Interviewer: The target is an AraC family transcriptional regulator from Bacillaceae, possibly just one domain: MKLLIQEAANKSLPALKLVGFRVLCRSGEEYVEEIPKAVDQLFVQKSEIPHVVTSNGYYGVFMVDACHPDVDGYWVCMEVGEFGELPEGMEELTIPEQTYATITYQGPHTYIMKAYRELHDWISKKGCERLLNTWHLEKYSAFPSSDKHLDVELYDTIRRGVIDGK
The starting binder is a nanobody, numbered sequentially: QVQLVESGGGLVQAGGSLRLSCAASRSTLSEYSIGWYRQAPGKQRELVADISTGSNTIYADSVKGRFTIARDNAKNTAYLQMNSLKPEDTAVYYCNALSRIRGTRELWGQGTQVTVSS

This is the structural model for those sequences.
Amino acid sequence: MKLLIQEAANKSLPALKLVGFRVLCRSGEEYVEEIPKAVDQLFVQKSEIPHVVTSNGYYGVFMVDACHPDVDGYWVCMEVGEFGELPEGMEELTIPEQTYATITYQGPHTYIMKAYRELHDWISKKGCERLLNTWHLEKYSAFPSSDKHLDVELYDTIRRGVIDGK
Amino acid sequence: QVQLVESGGGLVQAGGSLRLSCAASRSTLSEYSIGWYRQAPGKQRELVADISTGSNTIYADSVKGRFTIARDNAKNTAYLQMNSLKPEDTAVYYCNALSRIRGTRELWGQGTQVTVSS
Repeated sequence: MKLLIQEAANKSLPALKLVGFRVLCRSGEEYVEEIPKAVDQLFVQKSEIPHVVTSNGYYGVFMVDACHPDVDGYWVCMEVGEFGELPEGMEELTIPEQTYATITYQGPHTYIMKAYRELHDWISKKGCERLLNTWHLEKYSAFPSSDKHLDVELYDTIRRGVIDGK
Repeated sequence: QVQLVESGGGLVQAGGSLRLSCAASRSTLSEYSIGWYRQAPGKQRELVADISTGSNTIYADSVKGRFTIARDNAKNTAYLQMNSLKPEDTAVYYCNALSRIRGTRELWGQGTQVTVSS
């Protein structure tokens, strides 16, 4: 088993425009099965999406502790520079300008939670506040291959200005 | 409100064994990856063992071969079997549950003291 977890950092991003599929399941086990199917379908249909910014990877996006059913689920999306005609079955999603704690994980998909544990520990050590009921991102640098190896940058949303003010 | 409750800590002689338990009252642990952390006085908290929802395990090098993490989803409980204990294992041990798909929701216990005498 080989995995690499890079040092954490903070990063602010402008608003993101995303186009893709919303996956909504009743359990974590269903998400494990259904998210890969949605990613495969995104790969098949990505050429139908106008104004894609980068075509070699995708975003996974979710609302932490969602309090409204319209934002519940896991979204698999491409970033676009502007919205255009939607391919069949896809939806638009706008992520507001936010500040994140980020960490990069490279390794088997089965151990991604180790990277999240390291990111949460870093956030706590820096005295930052991790936000709930906000959009969080997973930025994948490539579509999946047969070896189930991930190369992903994880984005946990934190309160704006905390690190800057101190 | 306490989200996870650890038990099974205590005082033990070097070379001995303990089994820690972690139970949840308000959450279904089968949807979480379960981790055991420890924090010795004056040290940073460290992850010692993790078990995924699919029962894949990771261990810190310092405990590999001596500690075993397990889960019993029917009892909504996770365990850390600690064998061949050393004085360096002395710490407060914390149970942690983390779910990626539920927005990286994280649950913590209050901790249980493990003291290994030489």
How does it sit?

Designer: Its CDRs meet a target helix carrying Met113, Tyr116 and Arg117, and CDR3 also reaches neighbouring strands and loops. All structures and binding effects here are predicted, not measured.

Interviewer: We begin with D50Y/R100W. CDR2's Asp50 forms a salt bridge with target Arg117, and CDR3's Arg100 with target Glu138.

Designer: Computed binding goes down sharply, and no reliable pose emerges. Neither aromatic replacement can keep those charge pairs, a likely cost.

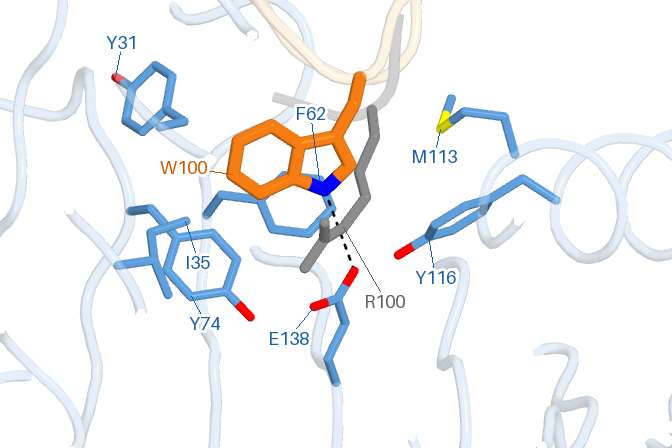
R100W near target Tyr116 and Glu138, with the old side chain gray, the new orange and target residues blue. Only one of the repeated predictions is pictured each time, with dashes for its possible hydrogen bonds; the text follows the consensus of the predictions, so the two can differ.

Interviewer: What about L98Q/G103M/T104Q in CDR3? Leu98 lies against target Met113, Tyr116 and Arg117, Gly103 grazes the target, and Thr104 meets its Phe62, Tyr116 and Arg130.

Designer: Computed binding goes far down, with placement uncertain. Polar glutamines may suit this largely hydrophobic patch poorly.

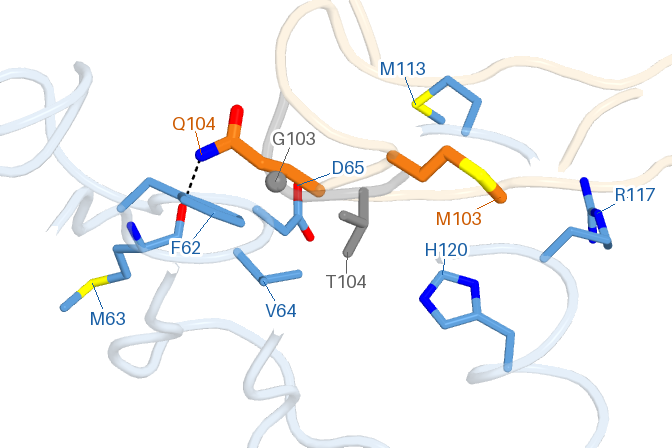
T104Q/G103M near target Phe62, Val64 and Asp65.

Interviewer: L98E/R100L alters the same leucine and the arginine paired with target Glu138.

Designer: It sends computed binding steeply down, leaving no trustworthy pose. It may both bury a charge and break a salt bridge.

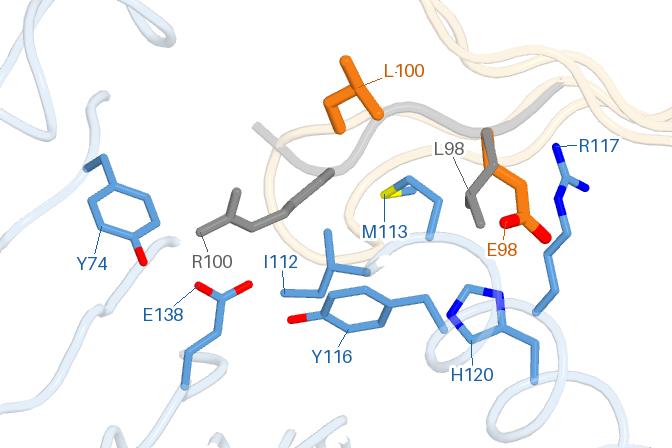
R100L/L98E overlaid near target Met113, Tyr116 and Glu138.

Interviewer: And L98K/T104A/E106N? Besides those Leu98 and Thr104 contacts, it involves CDR3's Glu106, hydrogen-bonded to target His120.

Designer: Computed binding goes well down, without a dependable pose. Lysine may fit poorly among Leu98's neighbours, and alanine offers less packing surface.

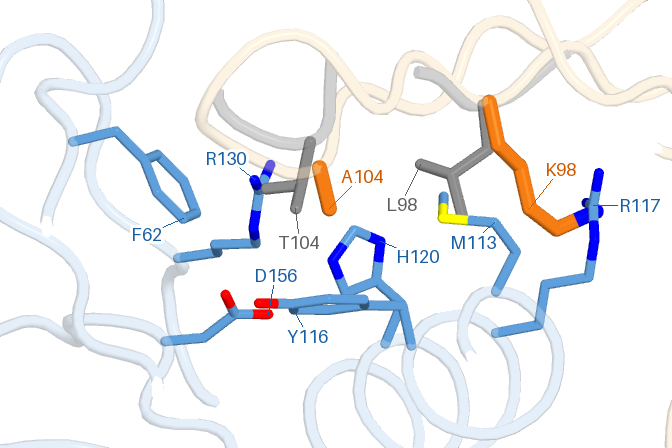
T104A/L98K overlaid near target Phe62, Tyr116 and Arg117.

Interviewer: Next is N96E/I101V in CDR3. Asn96 hydrogen-bonds to target Arg117, and Ile101 rests on target Tyr31.

Designer: Down goes computed binding, by a lot, and the pose is unresolved. Glutamate could in principle pair with arginine, so the cause is unclear.

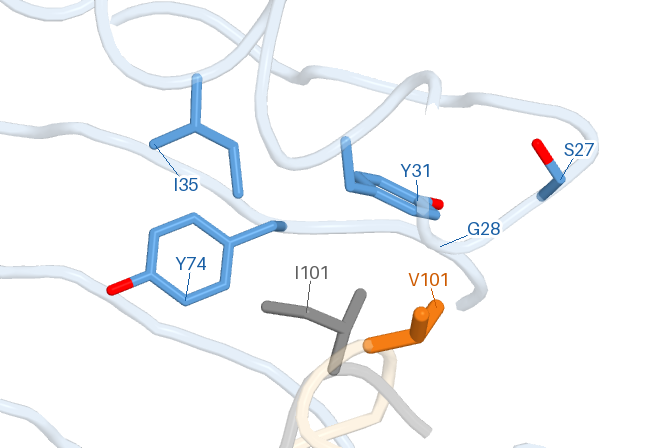
I101V near target Tyr31 and Ile35.

Interviewer: How about S33G/S99N/R102M? CDR1's Ser33 touches target Met113 and makes a backbone hydrogen bond with Arg117. The CDR3 residues only skim the target.

Designer: Computed binding goes down heavily, with no credible placement. Such light contacts don't explain that.

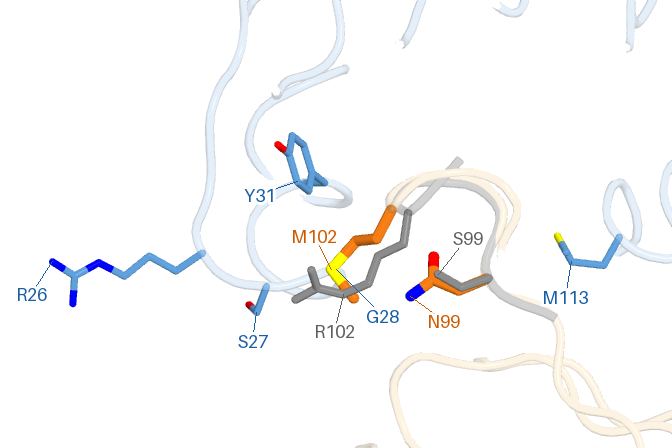
R102M/S99N near target Arg26, Ser27 and Met113.

Interviewer: S33G/R105K pairs that serine change with one at CDR3's Arg105, salt-bridged to target Asp65.

Designer: Computed binding goes down. Lys105 keeps the bridge and Gly33 the backbone bond, but packing against target Met113 disappears, which may matter.

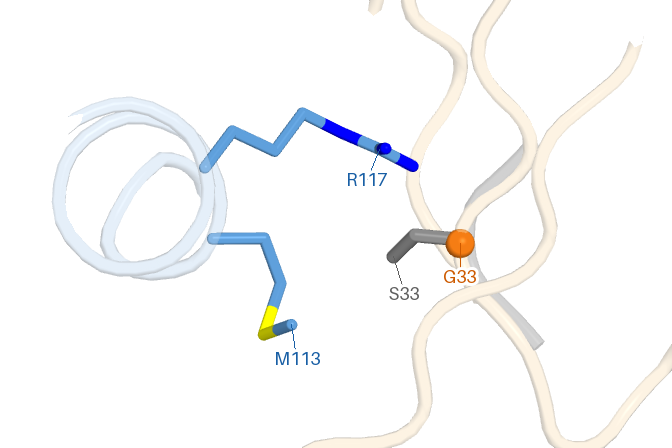
S33G near target Met113 and Arg117.

Interviewer: Then I58L/T104M. CDR2's Ile58 sits against target Tyr111 and Lys114, while Thr104 touches target Phe62 and Tyr116 and hydrogen-bonds to Arg130.

Designer: Computed binding goes up, making this the current lead. Leu58 keeps the same partners. Met104 gives up the hydrogen bonds but reaches target Met113, and binder Glu106 now pairs with Arg130. A longer hydrophobic side chain may fill the patch better, though both changes could contribute.

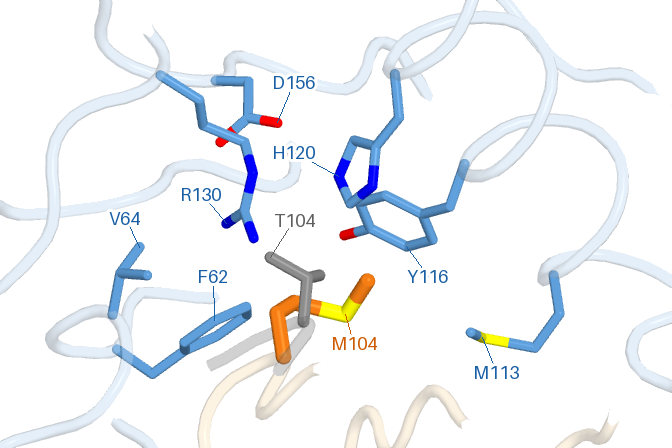
T104M near target Phe62, Met113 and Tyr116.

Interviewer: On that lead, G35R/L98S? CDR1's Gly35 brushes target Arg117, and Leu98 now contacts target Met113, Arg117 and His120.

Designer: Computed binding goes sharply down, and the pose becomes doubtful. Arg35 might repel the target arginine, while serine probably leaves a gap.

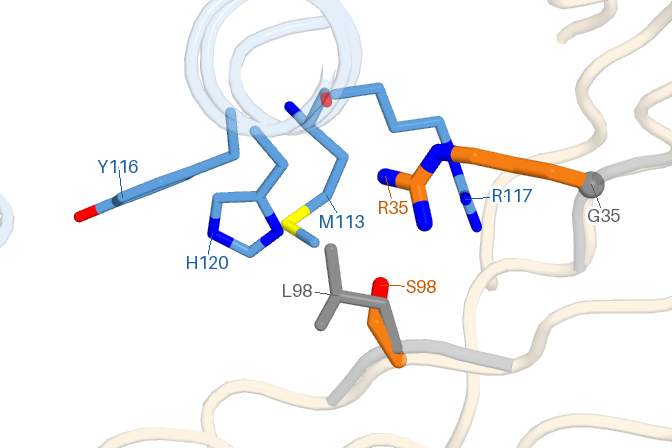
L98S/G35R overlaid near target Met113, Arg117 and His120.

Interviewer: S33D/L98D replaces two residues touching target Met113 and Arg117.

Designer: That takes computed binding far down, with no convincing pose. Despite the nearby arginine, shielding acids from water beside a methionine is probably costly.

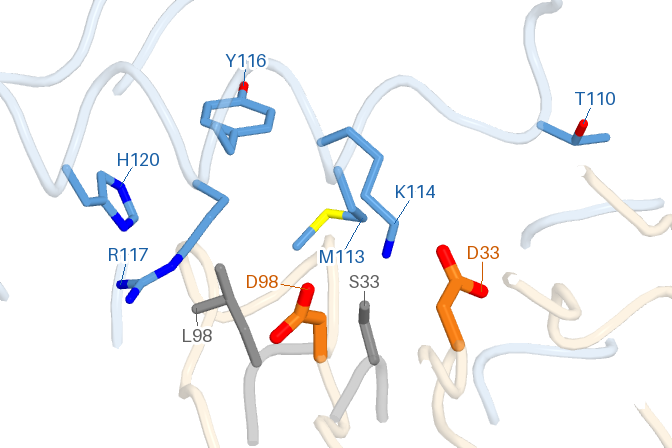
L98D/S33D near target Met113 and Arg117.

Interviewer: What of S33F/I34F? It involves that serine and its CDR1 neighbour, which scarcely meets target Arg117.

Designer: Computed binding goes a long way down, and placement is unreliable. The rings may crowd the interface or disturb the nanobody's fold.

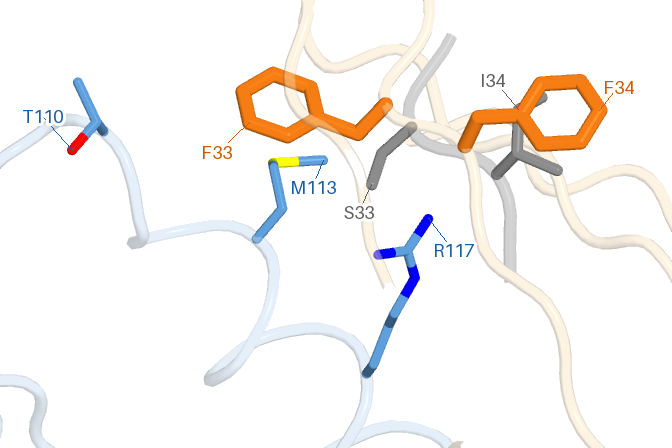
S33F/I34F near target Thr110, Met113 and Arg117.

Interviewer: Now S52T/L58I/S99D. CDR2's Ser52 grazes target Thr110, Leu58 lies on target Tyr111 and Lys114, and Ser99 has no lasting partner.

Designer: Here computed binding goes down. These positions keep their contacts, while binder Met104 loses target Met113, so the effect may be indirect.

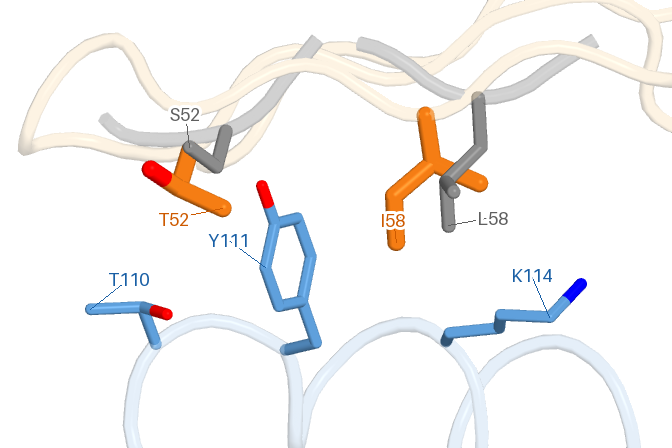
L58I/S52T near target Thr110, Tyr111 and Lys114.

Interviewer: And D50Y/N96E/R102V? Asp50 and Asn96 both hold target Arg117, while Arg102 brushes target Arg26.

Designer: Computed binding goes steeply down, with no settled pose. Disrupting the arginine's partners is a plausible cause.

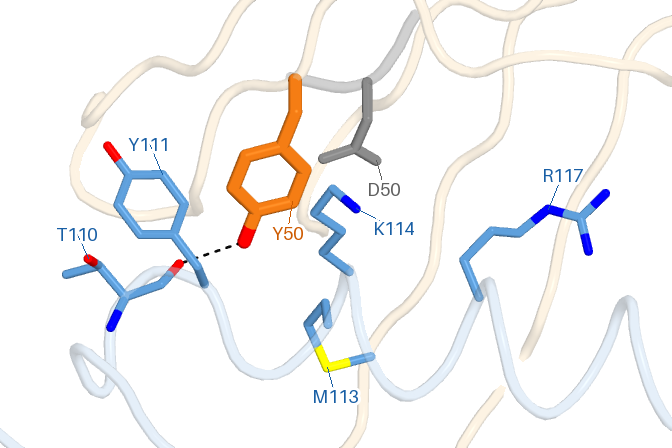
D50Y near target Lys114 and Arg117.

Interviewer: Consider R105Q/E106Y. Arg105 now only skims target Asp65, and Glu106 pairs with target Arg130.

Designer: Computed binding goes down substantially. Tyr106 packs against and hydrogen-bonds to target His120, but the Arg130 bridge goes, as does binder Met104's contact with target Met113. The new contacts apparently don't compensate.

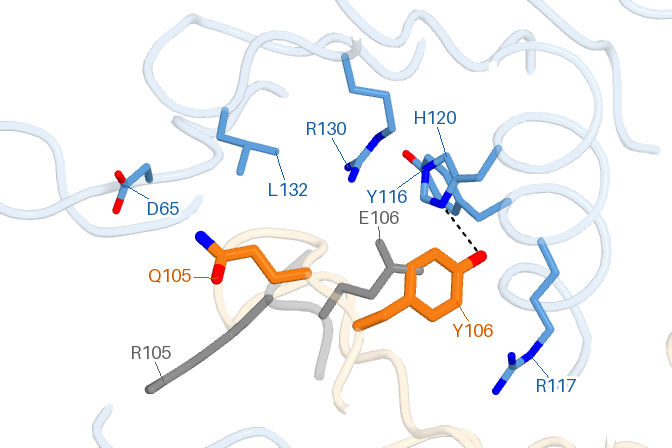
E106Y/R105Q near target Asp65, His120 and Arg130.

Interviewer: S52T/M104T alters the serine beside target Thr110 and the methionine on target Phe62, Met113 and Tyr116.

Designer: With these, computed binding goes down. Thr52 reaches target Tyr111. Thr104 regains its hydrogen bonds to target Arg130 but loses Met113, and binder Glu106 loses its bridge. That fits a preference for methionine, although S52T clouds the comparison.

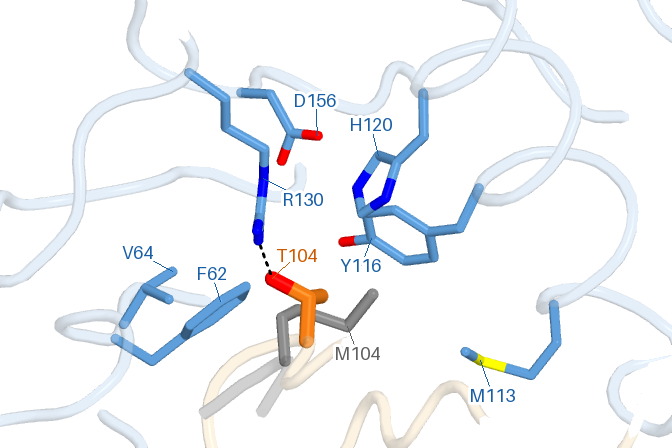
M104T near target Phe62, Tyr116 and Arg130.

Interviewer: What about D50E/N96T, at two partners of target Arg117?

Designer: Computed binding goes down. Both replacements still engage the arginine, but binder Glu106 swings to it from target Arg130. That rearrangement might be responsible.

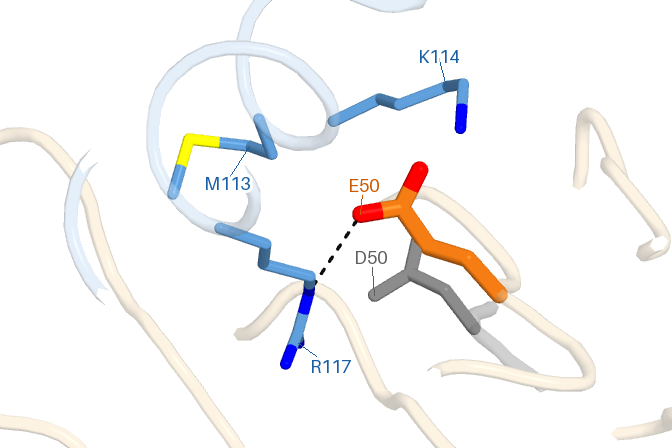
D50E near target Lys114 and Arg117.

Interviewer: And D50E/T57P? Asp50 pairs with target Arg117, and CDR2's Thr57 hardly reaches target Tyr111.

Designer: Computed binding goes up, and this becomes the current lead. Glu50 keeps the bridge and adds packing and a hydrogen bond at target Lys114. Pro57's backbone hydrogen-bonds to target Tyr111, and its ring may steady CDR2. Since D50E also appears in the previous round, its companion seems to matter.

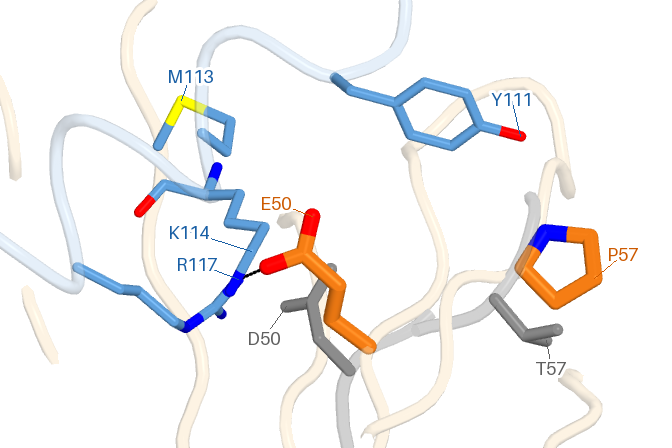
D50E/T57P near target Tyr111, Lys114 and Arg117.

Interviewer: Next, S99R/G103N/E106D. Ser99 grazes target Met113, Gly103 bonds backbone to backbone with target Asp65, and Glu106 pairs with target Arg130.

Designer: These move computed binding up, so they are kept. Arg99 stays peripheral, Asn103's backbone bonds to target Val64, and Asp106 hydrogen-bonds to target His120. Binder Ile101 gains target Phe62, and framework Tyr37 gains target Asp121. CDR3 may sit better overall, even though binder Met104 loses target Met113.

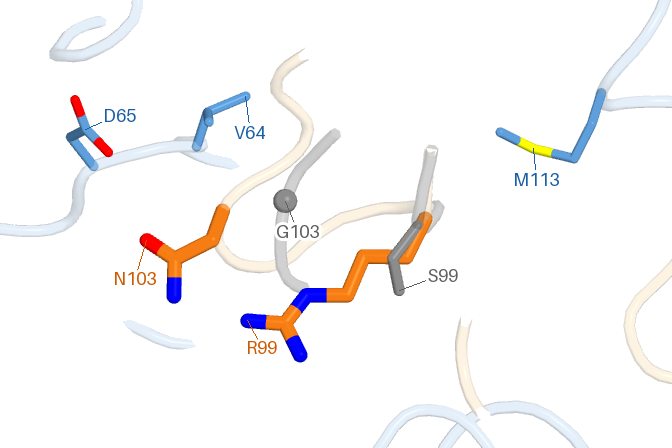
G103N/S99R overlaid near target Val64, Asp65 and Met113.

Interviewer: Which design comes out best?

Designer: That one, carrying D50E/T57P/I58L/S99R/G103N/T104M/E106D. Its interface is confidently modelled, and computed binding is far above the start: QVQLVESGGGLVQAGGSLRLSCAASRSTLSEYSIGWYRQAPGKQRELVAEISTGSNPLYADSVKGRFTIARDNAKNTAYLQMNSLKPEDTAVYYCNALRRIRNMRDLWGQGTQVTVSS

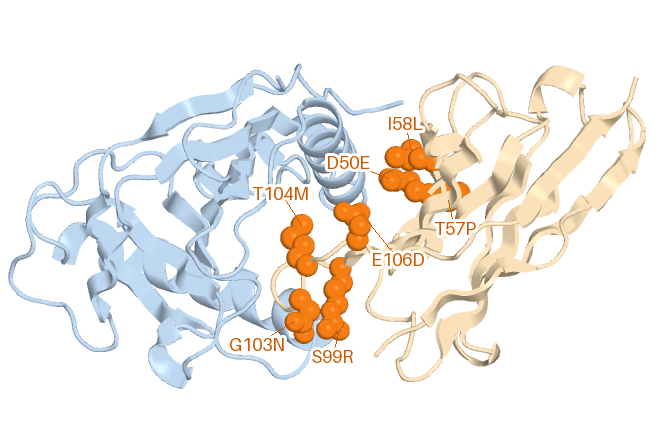
The final complex, with the target pale blue, the binder pale orange and changed side chains as orange spheres.

Interviewer: What does this target want from a binder?

Designer: The predictions favor surrounding target Arg117 with a small Ser33, an acid at 50, Asn96 and Leu98. They favor hydrophobic side chains on the target's aromatic patches: Leu58 on Tyr111, Ile101 on Tyr31 and Phe62, and Met104 on Phe62 and Tyr116. The preferred design also pairs binder Arg100 with target Glu138 and binder Arg105 with target Asp65, and keeps an acid at 106 and proline at 57.

They disfavor polar or charged residues at binder position 98, bulky rings at 33, 50 or 100, and glutamate at 96. Every round combines changes, so each single-position preference remains an inference.